The target, a DUF2187 domain-containing protein from Staphylococcus, had this sequence: MKIRDLNIDDYVIVYDIGKGENSEGMTVVGRVIDLIFNDENTNFAEINSMGNLYTITDNNYFDLWSNYIESKT

The starting binder was an antibody Fv: VH: EVQLVQSGAEVKKPGASVKVSCKASGYTDDDYDIHWVRQAPGQGLEWIGGITVFVGFPFYRRKFQGRVTMTADTSTSTVYMELSSLRSEDTAVYYCARVHMYSTARFEYWGQGTLVTVSS VL: DVQVTQSPSSLSASVGDRVTITCRSSQSPVSSHTEYGLSWYLHKPGKAPQLLIYEASKRASGVPDRFSGSGSGTDFTLTISSLQPEDFATYYCQQNKDFPYTFGQGTKVEIK

Predicted structure:
């Protein structure tokens, strides 16, 4: 899944919020509230998860919530 | 216009469970999230956790992990919080609060509170 | 986890006084949008908490303009410019930039 495939108001599951050298990160589910598409630079999505704002890129591990639910059937 | 109406007061014995409901009524035309906050007698406010109501995905404060379950029934616009293995220190007023889907976590709308008393 | 500490724990004031309550966060509650995840609430016995200030300085809908919030970094202030009888309450700051959300211990404002 790529940031360019997202739309405003999509729900996404993101597995790696805050992942880094000293953290395995956390899984959040949030709503896409902003998208920034760049032709030659990194694409960004801003998601709102229960009032927390997170920025994600193509380097994050994420999927549409609808895909996640379908995988559980 | 938006109102959050909680279930009534509960008296429980230690070791029991309690399930508190929070029903959104009035004009709720957007997606929302519900958080739960409690206040024990003589204490400050304590955040318990929250739930993304549309998808039913909860997040719990670590202290409550394993004892709390939050669920949503979108057909009735109702969120539930169940707290198990009750102790006397769980005696508190429990509040639900709403966060709008485009807002940072600001609790503009609150339920009236539900007193849960845990006594032997 | 981000902790917030309020000062003072209580105060007494007269109607018309200027009241200042401070909140210190153990880490700056800054988002990528330079918004502070810091809110102020008013709480009266038997009532639900009421949001006063969000994002450090923004007044919630319907909140009188005698309430203002300020601050940056880790230090934040709630000011009541002219205390009214209905302002007798306990005030809480809250950091809400990330989980777990944490409240200050509260400041009880008593009217003489």
């Amino acid at each position: 899944m790529k940031i360019r495939d997202l739309n405003i108001d999509d729900y996404v599951i993101v597995y790696d919020i805050g992942k880094g050298e000293n953290s395995e990160g956390m899984t959040v589910v949030g709503r896409v509230i902003d998208l920034i598409f760049n032709d030659e630079n990194t694409n960004f999505a801003e998601i709102n998860s229960m009032g927390n704002l997170y920025t994600i890129t193509d380097n994050n591990y994420f999927d549409l919530w609808s895909n996640y639910i379908e995988s559980k059937t | 216009e938006v109102q959050l109406v909680q279930s009534g007061a509960e008296v429980k014995k230690p070791g029991a469970s309690v399930k508190v409901s929070c029903k959104a009524s009035g004009y709720t035309d957007d997606d929302y999230d519900i958080h739960w906050v409690r206040q024990a007698p003589g204490q400050g406010l304590e955040w318990i956790g929250g739930i993304t109501v549309f998808v039913g995905f909860p997040f719990y404060r670590r202290k409550f992990q394993g004892r709390v379950t939050m669920t949503a029934d979108t057909s009735t616009s109702t969120v539930y919080m169940e707290l198990s293995s009750l102790r006397s220190e769980d005696t508190a007023v429990y509040y639900c609060a709403r966060v709008h889907m485009y807002s940072t976590a600001r609790f503009e709308y609150w339920g009236q509170g539900t007193l849960v008393t845990v006594s032997s | 986890d981000v902790q917030v500490t309020q000062s003072p724990s209580s105060l007494s004031a007269s109607v018309g006084d200027r009241v200042t309550i401070t909140c210190r966060s153990s880490q700056s509650p800054v988002s990528s949008h330079t918004e502070y995840g810091l809110s102020w609430y008013l709480h009266k016995p038997g009532k639900a908490p009421q949001l006063l200030i969000y994002e450090a300085s923004k007044r919630a809908s319907g909140v009188p303009d005698r309430f203002s919030g300020s601050g940056s970094g880790t230090d934040f202030t709630l000011t009541i410019s002219s205390l009214q009888p209905e302002d007798f309450a306990t005030y809480y700051c809250q950091q809400n930039k990330d989980f777990p959300y944490t409240f200050g211990q509260g400041t009880k404002v008593e009217i003489k």

HC and LC denote the binder's heavy and light chains, numbered sequentially along each chain. All structures and binding effects described here were inferred by computation, and none was observed experimentally.

The site centred on a target loop carrying M50 and G51. HC D33, H35, T52 and F59 and LC F99 surrounded target M50, while the third LC binding loop (CDR-L3) met nearby target N52. CDR-H2 covered a largely hydrophobic patch formed by target Y11, V29 and W65. CDR-H3 made backbone hydrogen bonds to target N48 and G51 and reached the charged target residues D9 and R31. The starting Fv was the first baseline, the design against which mutations were judged until a better one replaced it.

## Round 1

V to D at HC position 55, with F to M at LC position 99, was predicted to destabilize the complex. HC V55 had rested against target Y11 and W65, and LC F99 against target M50 and N52. The variant could not be placed reliably. A charge beside aromatic rings or the loss of the LC ring may have been responsible, and neither mutation was kept.

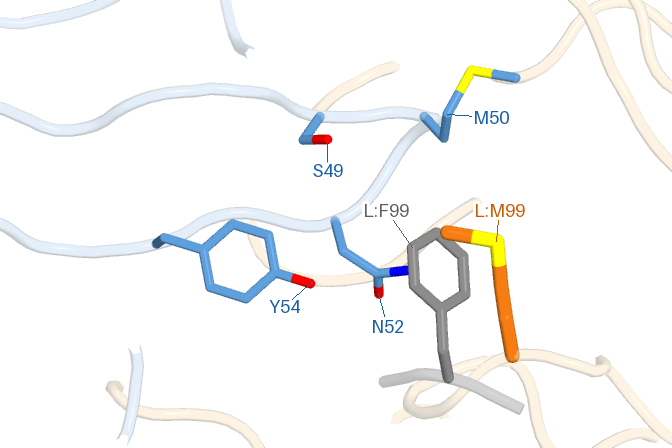
F to M at LC position 99 near target S49, M50, N52 and Y54, with the old side chain gray, the new one orange and target residues blue. Only one of the repeated predictions is pictured each time, with dashes for its possible hydrogen bonds; the discussion ignores those that don't recur across predictions.

## Round 2

With V to I at HC position 55 and K to L at LC position 97, predicted affinity was lower. Isoleucine added bulk where valine had met target Y11 and W65, while leucine removed a charge from a residue that only grazed target N52. No dependable pose emerged to show which mattered, and the baseline stood.

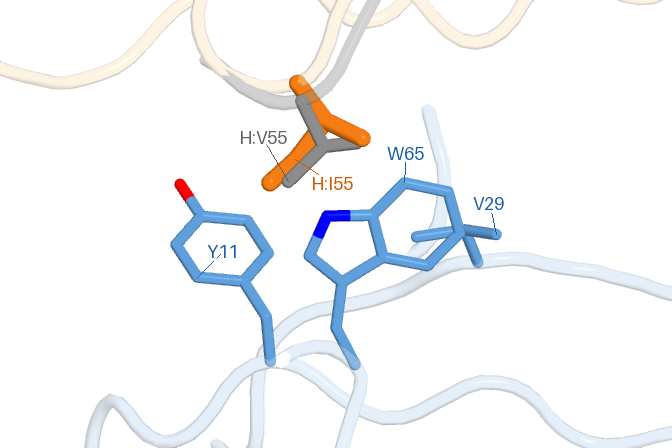
V to I at HC position 55, with target Y11, V29 and W65.

## Round 3

The variant carrying G to M at HC position 50 and Y to F at HC position 102 was expected to be a much weaker binder and was dropped. HC G50 had lain just beside target M50, where a long side chain might not fit. Phenylalanine lacks the hydroxyl with which HC Y102 presumably hydrogen-bonded to target D9. Both explanations remained tentative, as the new binding geometry was uncertain.

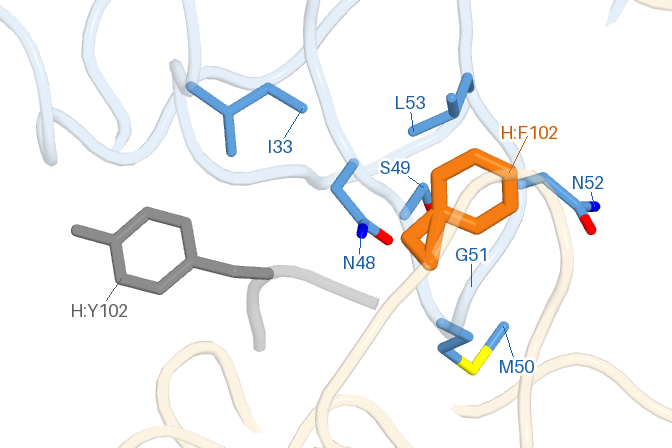
Y to F at HC position 102, overlaid on the baseline pose, with target I33 and N48 through L53.

## Round 4

F to W at HC position 57, with S to T at LC position 32, was predicted to stabilize the complex. The larger CDR-H2 ring kept target V29 and W65 and also reached T27, while LC T32, like serine, only brushed target E46 and T55. Elsewhere, HC D33 gained a hydrogen bond to the target M50 backbone and HC D31 settled against target R31, though HC F59 lost target M26. Broader coverage by tryptophan was a plausible cause but was not tested alone. Both mutations entered the baseline.

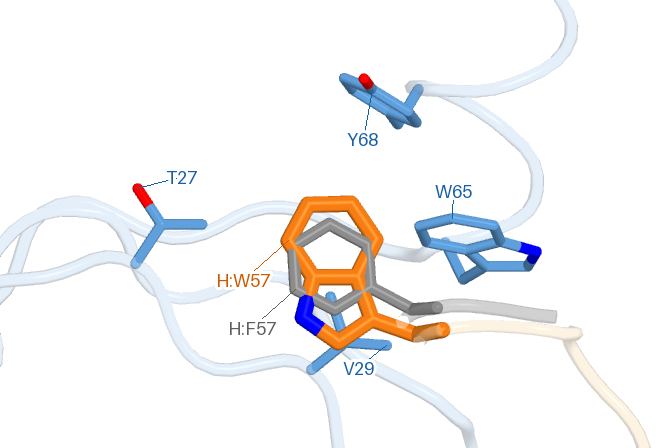
F to W at HC position 57, with target T27, V29, W65 and Y68.

## Round 5

After V to I at HC position 55 and D to N at LC position 98, predicted affinity was much lower, so the baseline was retained. LC D98 had hydrogen-bonded to target N52 and Y54 in the starting model but by now only skimmed N52. HC V55 still lay against target Y11 and W65. Without a credible pose, the contacts did not explain so large a loss.

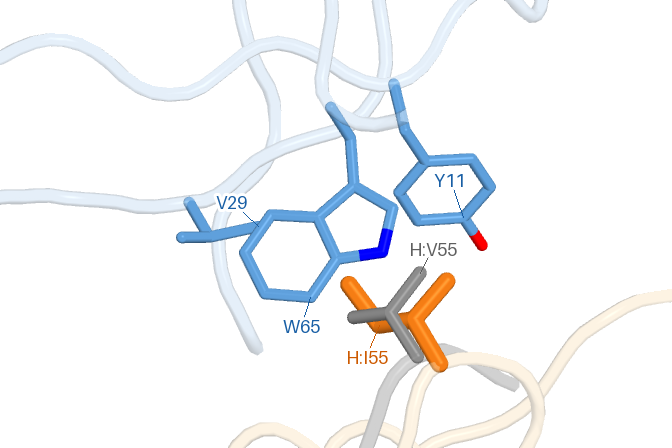
V to I at HC position 55, beside target Y11, V29 and W65.

## Round 6

V to I at HC position 55, this time with V to L at HC position 99, was predicted to destabilize the complex greatly. HC I55 added target V29 to its contacts, and HC L99 pressed on target M50, which valine had scarcely reached. However, HC T52 lost its contact with that methionine, HC D33 its hydrogen bond to the same residue's backbone, and HC D31 its packing against target R31. The extra bulk may have displaced useful neighbours, and the pair was discarded.

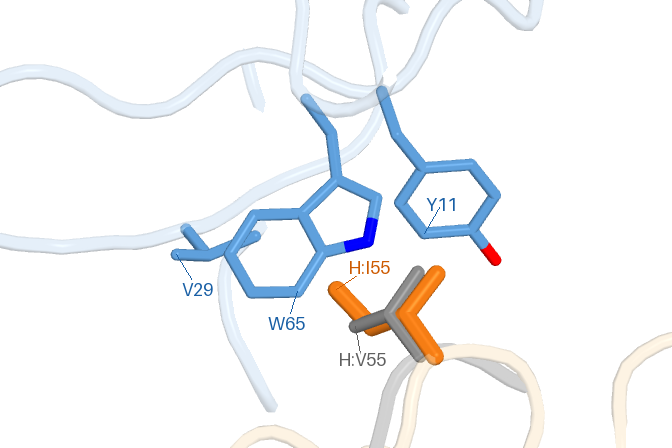
V to I at HC position 55, shown against target Y11, V29 and W65.

## Round 7

F to E at HC position 54 and M to T at HC position 101 gave a design expected to be a stronger binder. HC E54 lay against target Y11, which phenylalanine had only grazed in the baseline. HC T101 kept the backbone hydrogen bond to target N48 and replaced packing against target R31 with a hydrogen bond. Polar side chains may suit this tyrosine and arginine surface, although their contributions could not be separated. Both were carried forward.

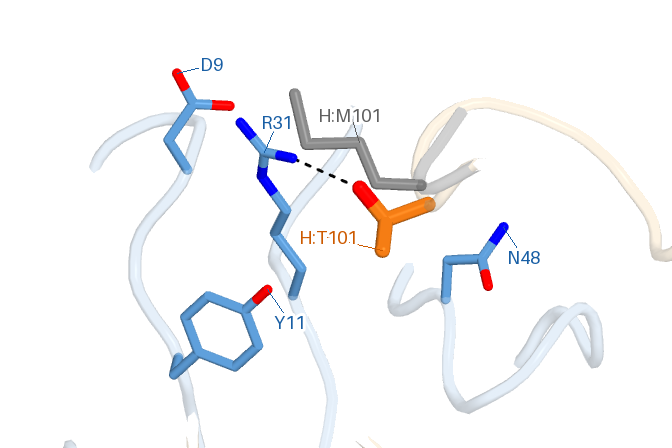
M to T at HC position 101, with target D9, Y11, R31 and N48.

## Round 8

With T to S at HC position 104 and F to T at LC position 99, predicted affinity was far lower, and the baseline stayed. HC T104 had contacted target L53, and LC F99 had covered target M50 and N52. Both mutations removed nonpolar surface and may have loosened the packing around the central loop, but no reliable model was obtained.

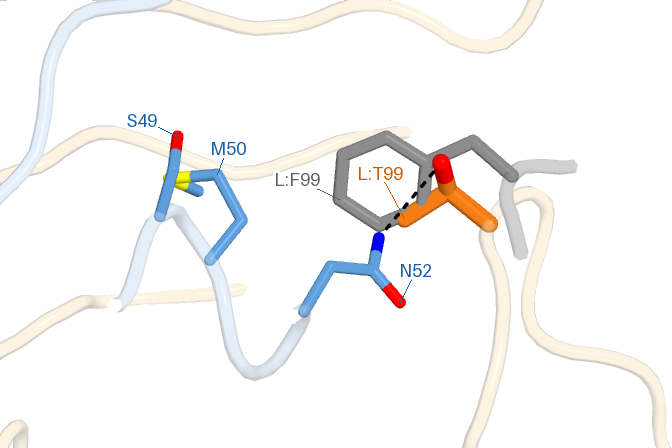
F to T at LC position 99, with target S49, M50 and N52.

## Round 9

D to N at LC position 98 and F to V at LC position 99 were together predicted to destabilize the complex severely and were not kept. The aspartate had made only marginal contact with target N52. Valine, though hydrophobic, may be too short to span target M50 and N52 as the ring had. The variant's placement was too uncertain to check this.

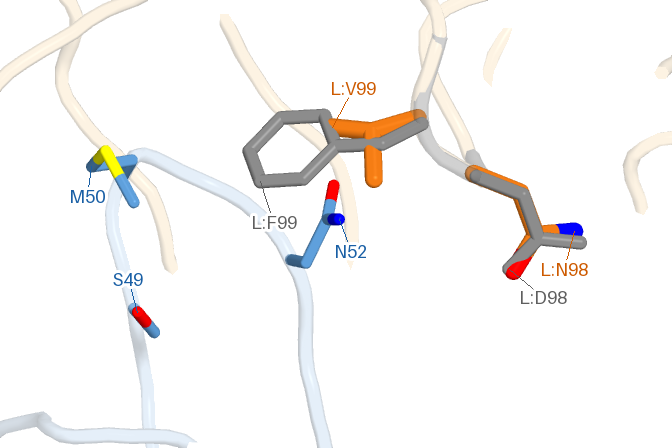
F to V at LC position 99 and D to N at LC position 98, overlaid on the baseline pose, with target S49, M50 and N52.

## Round 10

The design with V to L at HC position 55 and D to Y at LC position 98 was expected to be a far weaker binder. Both side chains grew, the first beside target Y11 and W65 and the second near target N52. Crowding was possible, though no trustworthy pose showed it. The baseline was unchanged.

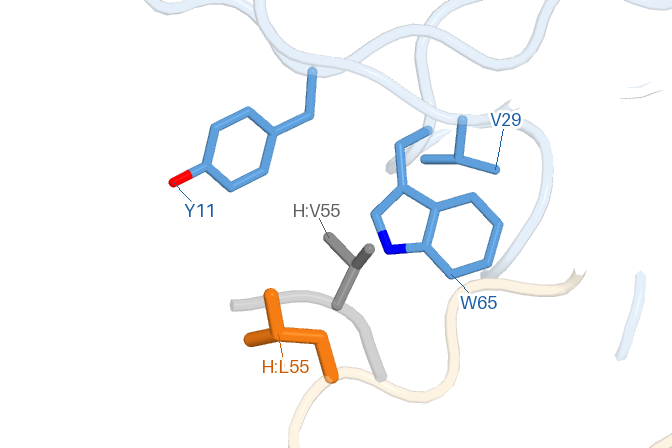
V to L at HC position 55, with target Y11, V29 and W65.

## Round 11

Y to D at HC position 102, with H to Y at LC position 33, left predicted affinity about the same. HC D102 formed a salt bridge with target R31 but gave up the hydrogen bond to target D9. LC Y33 leaned on target E46, to which histidine had hydrogen-bonded. HC W57 gained target V28 and M50, while HC D31 lost its hydrogen bond to target Y11. Gains and losses appeared to cancel, and the variant was not adopted.

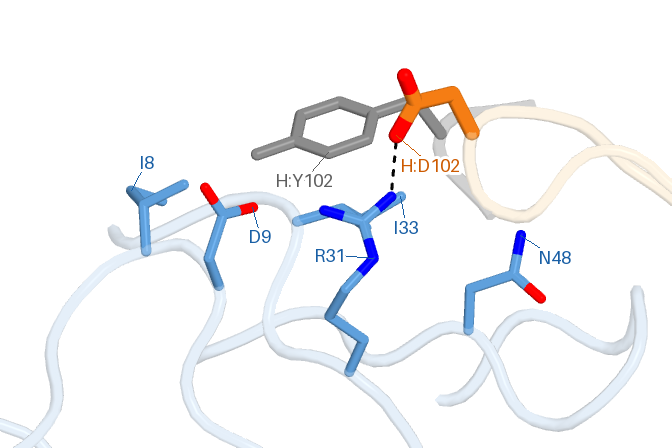
Y to D at HC position 102, with target I8, D9, R31, I33 and N48.

## Round 12

After V to T at HC position 55 and S to H at LC position 31, predicted affinity was higher. HC T55 kept target Y11 and W65 and added V29, and nearby HC W57 reached target I13. LC position 31 made no persistent target contact before or after. Threonine, close to valine in size and shape, may have fitted the patch without crowding it, but an indirect effect of the histidine could not be excluded. This variant became the baseline.

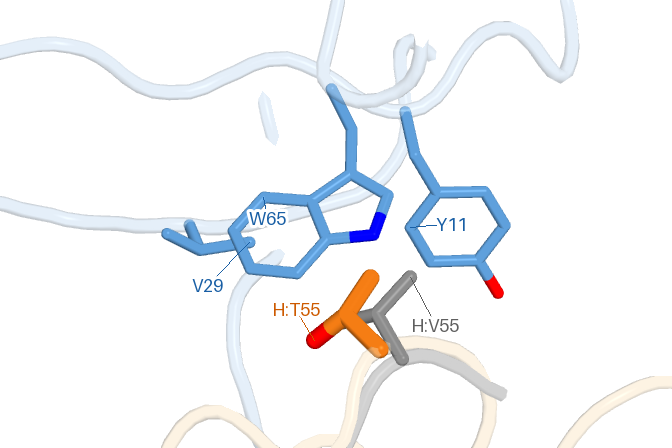
V to T at HC position 55, with target Y11, V29 and W65.

## Round 13

K to G at LC position 97 and F to N at LC position 99 were predicted to destabilize the complex greatly and were set aside. The lysine had hardly met target N52, but glycine could have made CDR-L3 more flexible. Asparagine removed the aromatic surface facing target M50 and N52. No convincing pose was available to test either idea.

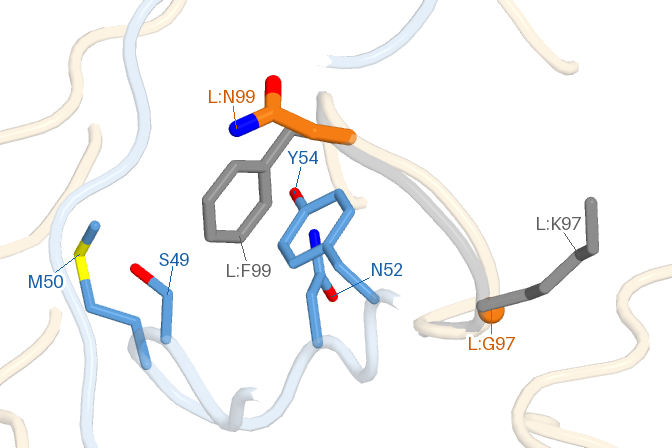
F to N at LC position 99 and K to G at LC position 97, overlaid on the baseline pose, with target S49, M50, N52 and Y54.

## Round 14

Y to D at HC position 102, now with K to Y at LC position 97, was expected to give a much weaker binder. The pose shifted, and neither new residue held a lasting target contact. The contacts of HC Y102 with target D9, R31 and I33 disappeared, as did hydrogen bonds from HC D31 and D33. The same aspartate had been tolerated in round 11, so its effect may depend on context, or the LC tyrosine may have caused the loss. The baseline remained.

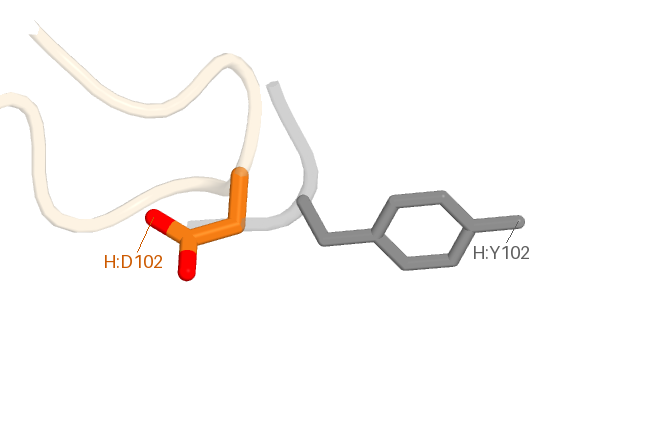
Y to D at HC position 102, with the old binder laid onto the new pose and no target residue near enough to draw.

## Round 15

With G to K at HC position 50 and Y to N at LC position 101, predicted affinity was far lower, and neither mutation was retained. LC Y101 had hydrogen-bonded to target N52 and the target M50 backbone, which the shorter asparagine probably could not reach. Lysine introduced bulk and charge where glycine had adjoined that methionine. The resulting geometry was unresolved.

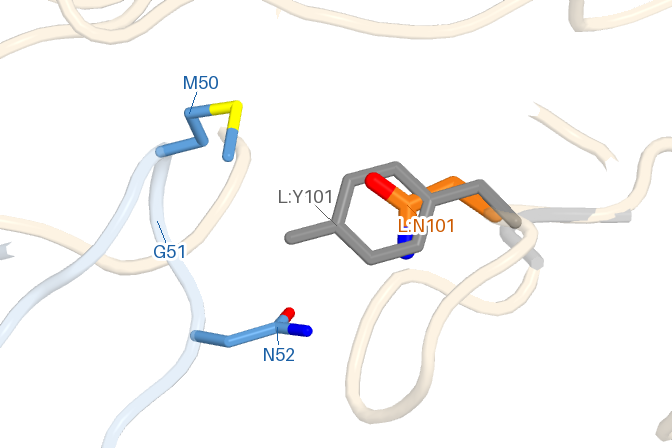
Y to N at LC position 101, overlaid on the baseline pose, with target M50, G51 and N52.

## Round 16

E to I at HC position 54, with S to N at HC position 103, was predicted to destabilize the complex and was rejected. HC I54 still met target Y11, and HC N103 kept the backbone hydrogen bond to target N48. However, HC D33 and A105 lost their hydrogen bonds to the backbone of target M50 and G51, respectively, suggesting an indirect disturbance around the central loop.

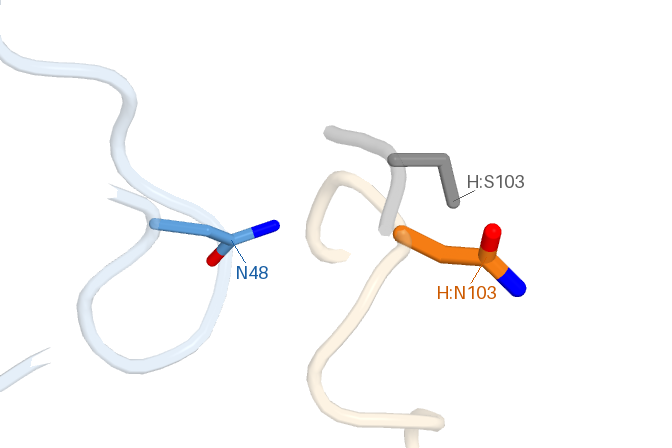
S to N at HC position 103, with target N48.

## Final design and target preferences

The best design was the baseline from round 12: VH: EVQLVQSGAEVKKPGASVKVSCKASGYTDDDYDIHWVRQAPGQGLEWIGGITVETGWPFYRRKFQGRVTMTADTSTSTVYMELSSLRSEDTAVYYCARVHTYSTARFEYWGQGTLVTVSS VL: DVQVTQSPSSLSASVGDRVTITCRSSQSPVHTHTEYGLSWYLHKPGKAPQLLIYEASKRASGVPDRFSGSGSGTDFTLTISSLQPEDFATYYCQQNKDFPYTFGQGTKVEIK

It carried HC E54, T55, W57 and T101 and LC H31 and T32. Its predicted affinity was much higher than that of the starting Fv, and its interface was modelled with moderate confidence.

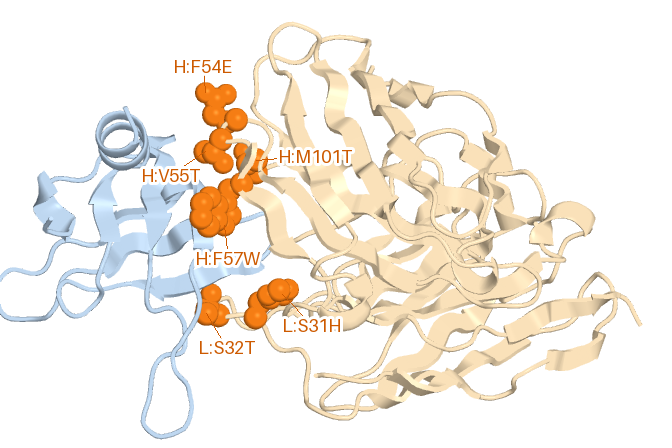
The whole final complex, with the target pale blue, the binder pale orange and side chains that differ from the start as orange spheres.

Because mutations came in pairs, preferences at single positions remained inferences. The predictions favored keeping target M50 enclosed by HC D33, H35, T52, F59 and V99 and an aromatic LC F99. They also favored preserving hydrogen bonds to that loop's backbone from HC D33, H35 and A105 and LC Y101, and from the CDR-H3 backbone to target N48.

On the patch around target V29 and W65, the favored combination was a broad aromatic at HC position 57 and a small, uncharged, branched residue at HC position 55. Near target Y11 and R31, it was polar HC E54 and T101, with HC Y102 reaching target D9.

The predictions argued against designs with isoleucine, leucine or aspartate at HC position 55, long side chains at HC position 50, or nonaromatic replacements for LC F99. Every variant altering LC K97 or D98 also had lower predicted affinity, despite their light contacts. Added packing was not favored when it came with lost contacts to the target's central loop.